Interviewer: The target is the ribosomal processing cysteine protease Prp from Bacillota: MIKVQIKRNNKYITQIKIKGHAQFGEYGKDLVCAGVSAVATGICNTLAKKGFLEEKKCAIILKNGNIMIDVYENDEVMQVILETLVISLESFTEDYHQYIKITYEEE

The starting nanobody, numbered sequentially along its chain, is: QVKLQESGGGLVQPGGSLRLSCASSVPLSSLVSIGWYRQAPGKQRELVAGINYLGLIKYADSVKGRFTISRDDAKNTVFLQMNSLTTEDTAVYYCNADLLDLIGDDDYWGQGTQVTVSS

The predicted pose of the binder on its target:
């Protein structure tokens, strides 16, 4: 199962974690893993191309197939990019709830 | 498994200072991030300060300029220096660490230490 944790402060996204998506076997699970990887990679590349990593406004941490995007200085464009990732991941839960779970925390 | 032990809480008057410590059972360099959360009675737990393995630091807006997070890698310990305390800072303060592992939840929490600011 893919686990997604989204942390917010006053509605702004402060952290996104995506874990457990590197599994093969069941067709629906492989499809969700491929989709999540494609969306997450695109969003992370967009953050880098916009300069947010170089400017140290956010950090992207990749470990053992897990992804963490951590926000250190907020930016309006960054929030649109991050919200796009959240909405994309939520779309998977509508049809594939047995393969992906999203949790939300206020901090 | 990471074990975190907080210390340094207590009773202090408004305007006073306290320094919290969080001892880690593992090297701090093996953690993705480590920091402090607090929870006042009847309120949700909130982030106070965090530091990641790259040395990037974030603070809650309510503590910026008053609180300072730091780490001592040789002692496997993270500190929170709390200055200019107000009654709004009264809470249980928790240390939290993240490893971003594949298995289970990768957030580790200490037992908490009480900070009470009252005249």

All structures and binding effects here come from computation, not measurement.

Can you tell me whether changing the binder's leucines 99 and 102 to asparagine improves or worsens binding?

Designer: It improves predicted binding, so this mutant becomes the incumbent. Both positions lie in CDR3. Residue 99 keeps its backbone hydrogen bond to target Lys63, while 102 goes from grazing target Asn64 and Asn66 to grazing Lys19 and Asn66. Polar side chains may suit this polar edge, but the contacts hardly explain the gain.

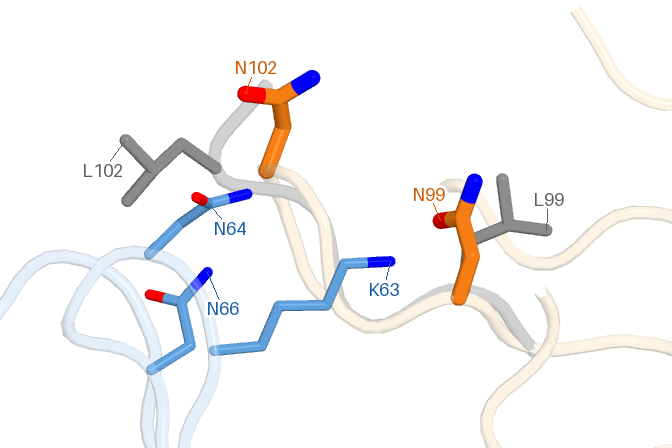
Leucines 99 and 102 to asparagine, with old side chains gray, new ones orange, and target Lys63, Asn64 and Asn66 blue. Dashes in these pictures mark polar contacts in a single prediction; only those that persist from model to model count as bonds in the text.

Interviewer: What's the likely effect of asparagine 99 to glutamine?

Designer: Likely no real change, and the incumbent stays. The hydrogen bond to target Lys63 comes from the backbone, so a longer side chain plausibly adds nothing.

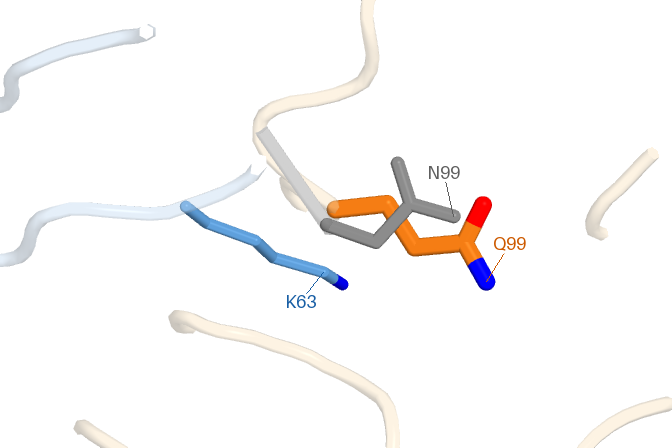
Asparagine 99 to glutamine, beside target Lys63.

Interviewer: Is the mutant with isoleucine 103 to glycine and aspartate 107 to glutamate predicted to bind more strongly?

Designer: Yes, it appears to, and both CDR3 mutations are kept. Ile103 has no steady contact, and glycine only brushes target Lys19. Binder Asp107 forms a salt bridge with target Lys17; the longer glutamate reaches Lys7 too, despite sitting near the target's like-charged Glu105.

Elsewhere, binder Asp106 pairs with target Lys17, and binder Leu47 and Asn102 gain hydrogen bonds to the target backbone at Glu107 and Asn64, respectively. Better charge pairing may contribute, though neither mutation is tested alone.

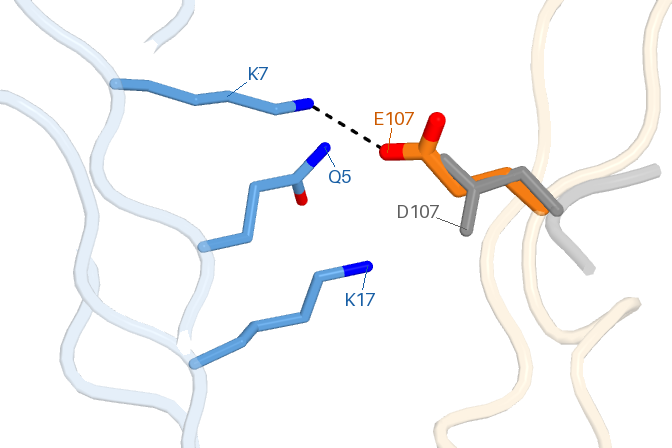
Aspartate 107 to glutamate, with target Gln5, Lys7 and Lys17.

Interviewer: How should leucine 56 to phenylalanine, aspartate 106 to asparagine and glutamate 107 to tryptophan, taken together, rank against the incumbent?

Designer: Far below it in predicted binding. In CDR2, Phe56 adds target Ala59 to leucine's contacts with Lys56 and Tyr72. In CDR3, however, salt bridges to target Lys7, Lys17 and Lys19 give way to a hydrogen bond from Asn106 to Lys19 and tryptophan packing against Gln5, Lys17 and Lys19. Removing both acids from a lysine-rich patch is a plausible cause.

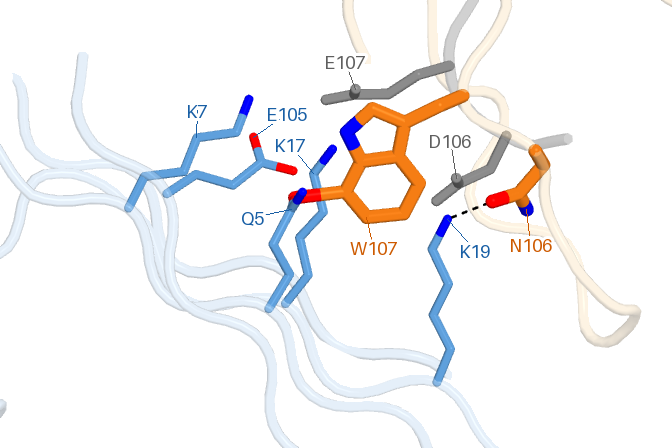
Glutamate 107 to tryptophan and aspartate 106 to asparagine, with target Gln5, Lys7, Lys17, Lys19 and Glu105.

Interviewer: Would you expect leucine 56 to phenylalanine with leucine 100 to isoleucine to loosen the binder's hold?

Designer: Yes, the modelled hold loosens. Phe56 again adds target Ala59. Leu100, in CDR3, nestles among target Lys17, Ile61, Lys63, Asn66 and Met68, with a backbone hydrogen bond to Asn66. Isoleucine picks up Lys19 but loses that bond and Ile61, and the binder's framework residues Tyr37 and Leu47 also lose contacts. Branching nearer the backbone may fit poorly, although Phe56 could share the blame.

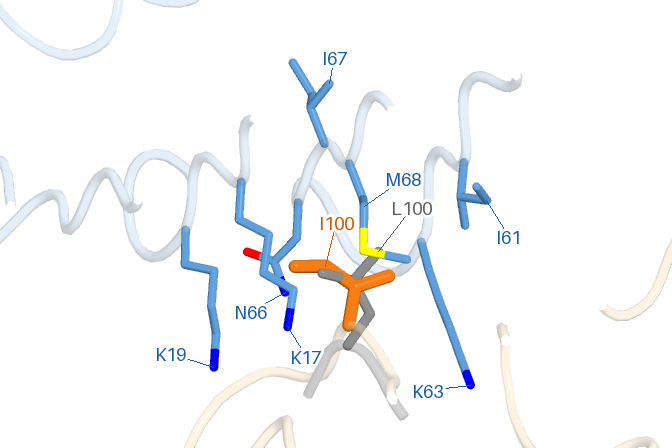
Leucine 100 to isoleucine, among target Lys17, Lys19, Ile61, Lys63, Asn66, Ile67 and Met68.

Interviewer: What happens to binding with aspartate 98 to tyrosine and leucine 100 to phenylalanine?

Designer: It likely goes down sharply. Tyr98 lies against target Lys17 and Met68 but cannot replace aspartate's salt bridge to Lys17. Phe100 still packs, though its backbone bond shifts from target Asn66 to Asn64, and binder Leu47, Asn99 and Asp101 lose backbone bonds. This suggests that the bulky rings displace CDR3.

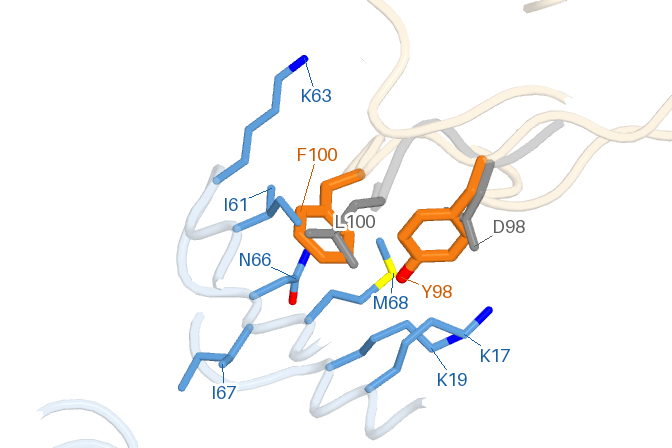
Leucine 100 to phenylalanine and aspartate 98 to tyrosine, with target residues including Lys17, Ile61, Asn66 and Met68.

Interviewer: Does leucine 56 to methionine improve or worsen binding?

Designer: It improves computed binding, and Met56 joins the incumbent. It keeps target Lys56 and Tyr72 and also reaches Ala59, although binder Tyr37 loses its hydrogen bond to target Lys7. Phenylalanine also reaches Ala59, in mutants that fare worse, so methionine's flexibility may matter as well as its reach.

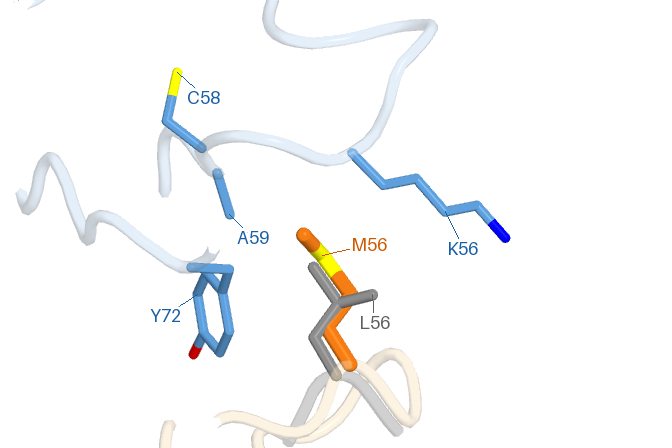
Leucine 56 to methionine, with target Lys56, Cys58, Ala59 and Tyr72.

Interviewer: What's the likely effect of valine 32 to glycine?

Designer: Likely a loss in binding. This CDR1 valine rests on target Ile61 and Met68, which glycine scarcely reaches. Hydrogen bonds come and go elsewhere, and binder Asp106 loses its salt bridge to target Lys17, but the simplest reading is that this hydrophobic patch needs a side chain to cover it.

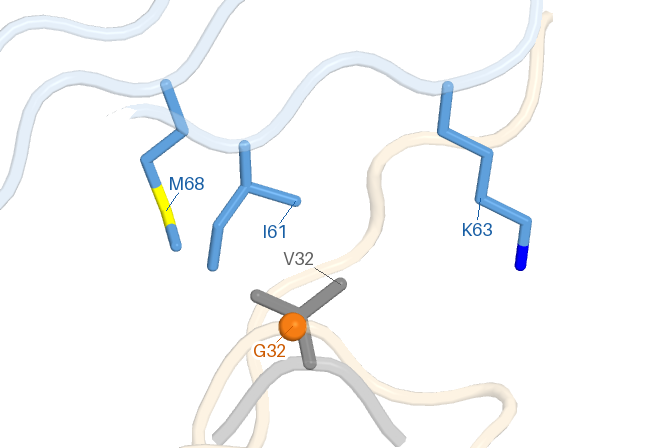
Valine 32 to glycine, with target Ile61, Lys63 and Met68.

Interviewer: Is the mutant combining serine 33 to valine, tyrosine 53 to phenylalanine and aspartate 106 to serine predicted to bind more strongly?

Designer: Yes, it appears stronger, and all three carry forward. In CDR1, Val33 packs against target Met68, where serine has no steady contact. In CDR2, Phe53 keeps tyrosine's contact with target Ile61. Ser106 replaces salt bridges to target Lys17 and Lys19 with hydrogen bonds.

Binder Ser30 and Asp101 also engage target Lys63, and Tyr37 regains target Lys7. Extra hydrophobic cover may help, but no single mutation can take the credit.

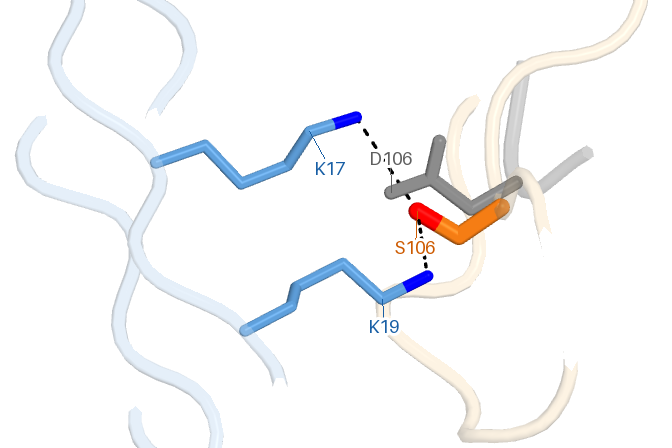
Aspartate 106 to serine, with target Lys17 and Lys19.

Interviewer: Where should methionine 56 to leucine with asparagine 99 to proline rank against the incumbent?

Designer: Below it, by prediction. Leu56 gives up target Ala59. Pro99 retains the backbone bond to target Lys63, but neighbouring Leu100 loses target Lys17 and Ile67, even as binder Glu107 gains a salt bridge to Lys17. Either lost reach at 56 or a stiffer CDR3 could contribute.

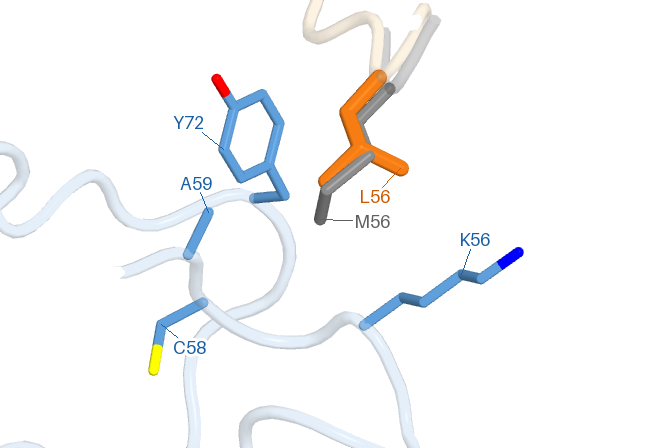
Methionine 56 to leucine, with target Lys56, Cys58, Ala59 and Tyr72.

Interviewer: Would you expect methionine 56 to aspartate to loosen the hold?

Designer: Yes, the predicted hold loosens greatly. The nanobody adopts a different pose, with Asp56 forming a salt bridge to target Lys49 in place of packing against Lys56, Ala59 and Tyr72. A short, charged side chain seems ill suited to the surface methionine covers.

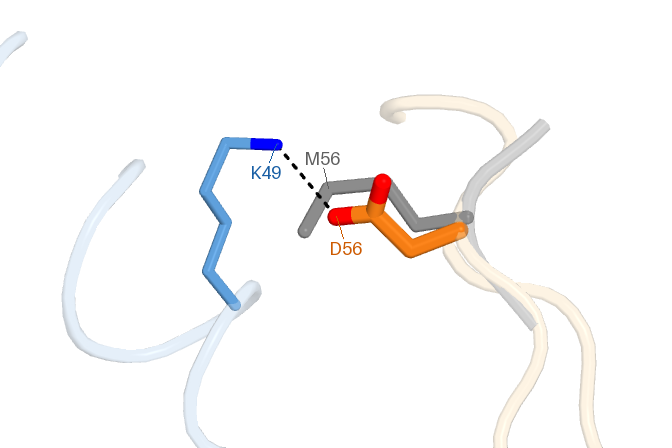
Methionine 56 to aspartate near target Lys49, with the old binder laid onto the new pose.

Interviewer: What happens to binding with valine 32 to aspartate and asparagine 99 to leucine?

Designer: It likely goes down. Asp32 keeps target Ile61 and pairs with Lys63, but loses Met68. Residue 99 loses its backbone bond to Lys63, binder Ser30 and Asp101 also lose their bonds to that lysine, and Leu100 loses its bond to target Asn66. The new salt bridge apparently cannot make up for the disrupted network.

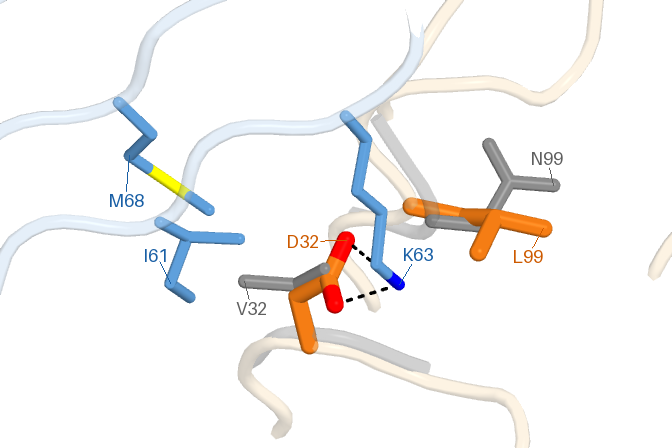
Valine 32 to aspartate and asparagine 99 to leucine, with target Ile61, Lys63 and Met68.

Interviewer: Do aspartate 98 to glutamate, asparagine 99 to aspartate and leucine 100 to isoleucine together improve or worsen binding?

Designer: They worsen predicted binding considerably. Glu98 keeps target Lys17 and adds Lys7 and Gln15, while Asp99 forms a salt bridge with target Lys63. Yet residues 98 and 33 both leave target Met68, Ile100 loses target Lys19 and Ile67, and backbone bonds from binder residues 30, 99, 100 and 101 disappear. Added charge pairs seem a poor exchange for close fit.

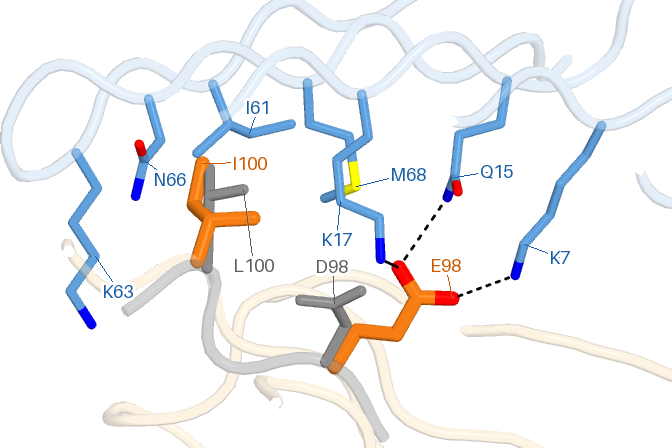
Leucine 100 to isoleucine and aspartate 98 to glutamate, with target residues including Lys7, Gln15, Lys17 and Met68.

Interviewer: What's the likely effect of aspartate 101 to threonine, aspartate 105 to arginine and serine 106 to asparagine?

Designer: Likely a large loss in binding. In the incumbent, these CDR3 residues face target Lys17, Lys19 and Lys63. The mutant sits differently: Thr101 skims target Ala48 and Leu53, Arg105 makes a backbone bond to target Asn45, and Asn106 has no stable partner. A more positive loop may be unwelcome among those lysines.

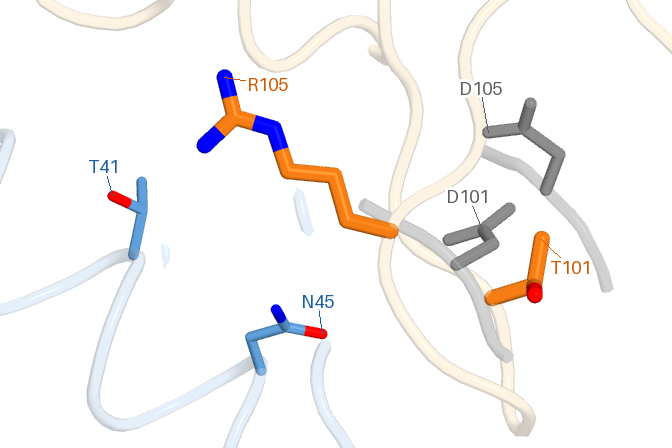
Aspartate 101 to threonine and aspartate 105 to arginine near target Thr41 and Asn45, with the old binder laid onto the new pose.

Interviewer: Is the serine 30 to tyrosine mutant predicted to bind more strongly?

Designer: No, it appears comparable, so serine stays. The backbone bond from this CDR1 position to target Lys63 gives way to a glancing contact, suggesting that the bond is dispensable.

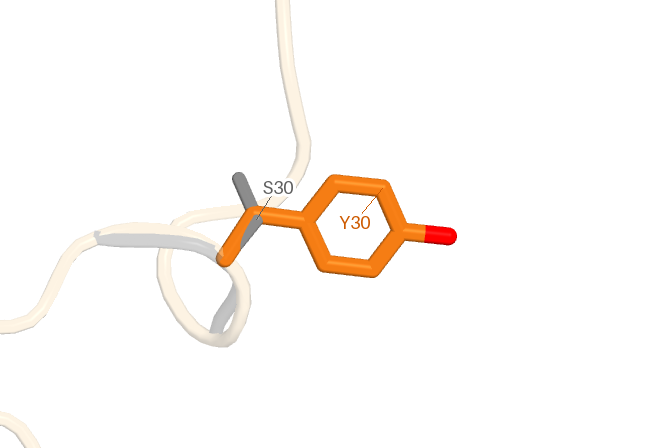
Serine 30 to tyrosine, with no target residue close enough to be drawn.

Interviewer: How should valine 33 to aspartate with aspartate 101 to glutamate rank?

Designer: Below the incumbent in modelled binding. Glu101 preserves the bonds to target Lys19 and Lys63 and adds one to Asn64. Asp33, however, loses target Met68 and puts negative charge near target Asp70, making it the likelier culprit. Binder Leu100 also loses target Ile67, and Ser106 its bond to target Lys17.

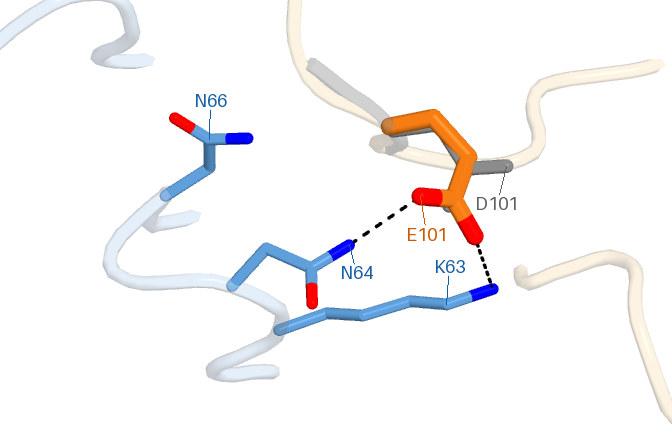
Aspartate 101 to glutamate, with target Lys63, Asn64 and Asn66.

Interviewer: Would you expect methionine 56 to leucine with asparagine 99 to aspartate to loosen the hold?

Designer: No, the predicted hold is about the same, and the incumbent remains. Leu56 loses target Ala59, Asp99 keeps the backbone bond to target Lys63, and binder Asp101 trades its Lys63 salt bridge for a hydrogen bond to target Asn64. Since methionine outranks leucine as a lone mutation, Asp99 may compensate, though the contacts don't show how.

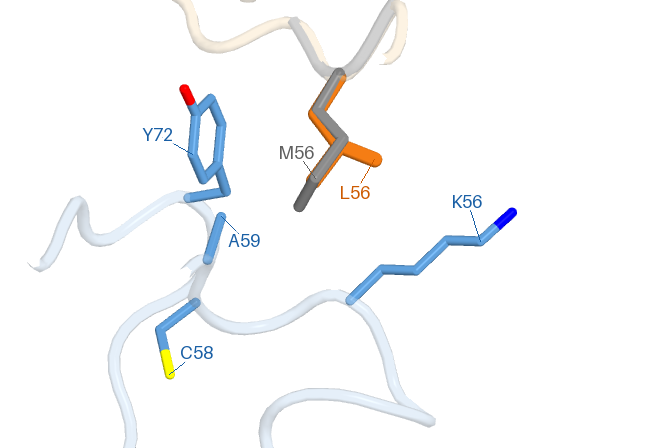
Methionine 56 to leucine, beside target Lys56, Cys58, Ala59 and Tyr72.

Interviewer: What happens to binding with asparagine 52 to glutamine?

Designer: It likely falls steeply. Asn52, in CDR2, both hydrogen-bonds to target Tyr72 and packs against it. The mutant cannot be placed reliably on the target, so its contacts are unknown. Because the amide group is the same, the extra length is the presumed problem.

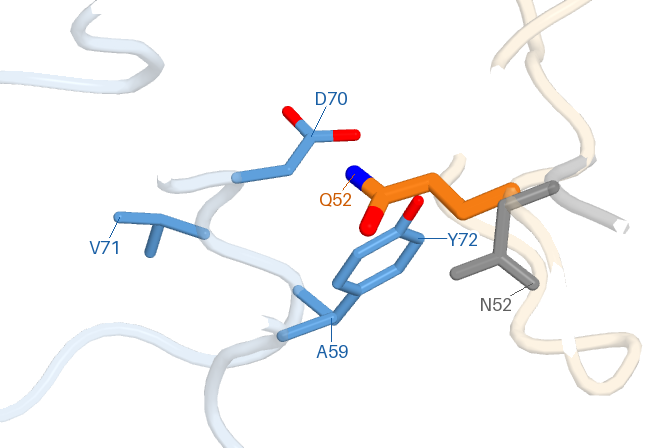
Asparagine 52 to glutamine, with the mutant laid onto the earlier design's pose beside target Ala59, Asp70, Val71 and Tyr72.

Interviewer: Can you tell me whether aspartate 101 to serine improves or worsens binding?

Designer: Neither; it looks neutral in the prediction, and aspartate stays. Serine keeps the backbone bond to target Lys19 and drops the salt bridge to Lys63, which therefore seems to contribute little.

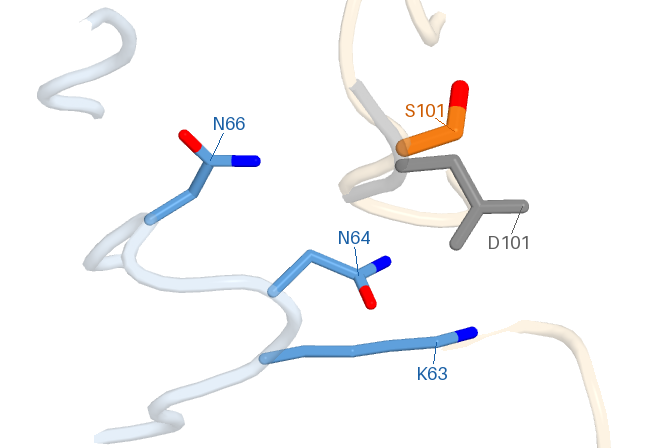
Aspartate 101 to serine, with target Lys63, Asn64 and Asn66.

Interviewer: Which design comes out best overall?

Designer: The incumbent carrying Val33, Phe53, Met56, Asn99, Asn102, Gly103, Ser106 and Glu107. It is predicted to bind far better than the start, with a confidently modelled interface. Its sequence is: QVKLQESGGGLVQPGGSLRLSCASSVPLSSLVVIGWYRQAPGKQRELVAGINFLGMIKYADSVKGRFTISRDDAKNTVFLQMNSLTTEDTAVYYCNADNLDNGGDSEYWGQGTQVTVSS

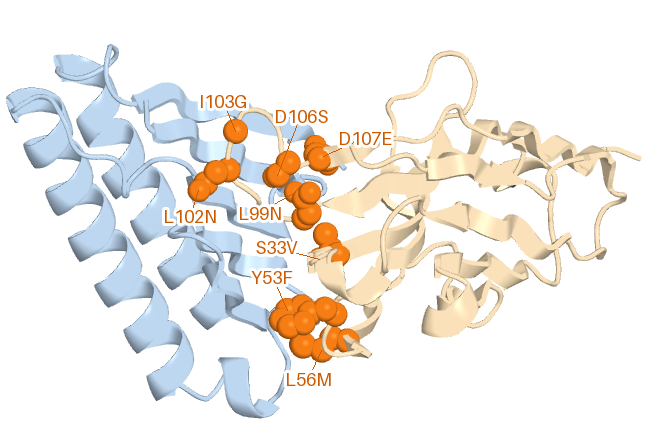
The whole final complex, with the target pale blue, the binder pale orange and side chains that differ from the start as orange spheres.

Interviewer: What does this target want from a binder?

Designer: The predictions favor hydrophobic cover over the target's strand residues Ile61 and Met68, supplied by binder Val32, Val33, Phe53 and Leu100. Around target Tyr72, they favor a short amide at binder position 52 and flexible, nonpolar methionine at 56, with framework Lys58 pairing with target Asp70.

They also favor an acidic, polar CDR3 facing target Lys7, Lys17 and Lys19, through binder Asp98, Ser106 and Glu107, with the backbone bonds of residues 99 to 101 intact. Binder positions 30, 99 and 101 tolerate some substitution.

They argue against glycine at 32, aspartate at 56 and glutamine at 52. Less certainly, because those mutations come in combinations, they disfavor acids at 32 or 33, isoleucine or phenylalanine at 100, and a markedly less acidic CDR3. An extra salt bridge does not appear worth the loss of packing and backbone hydrogen bonds.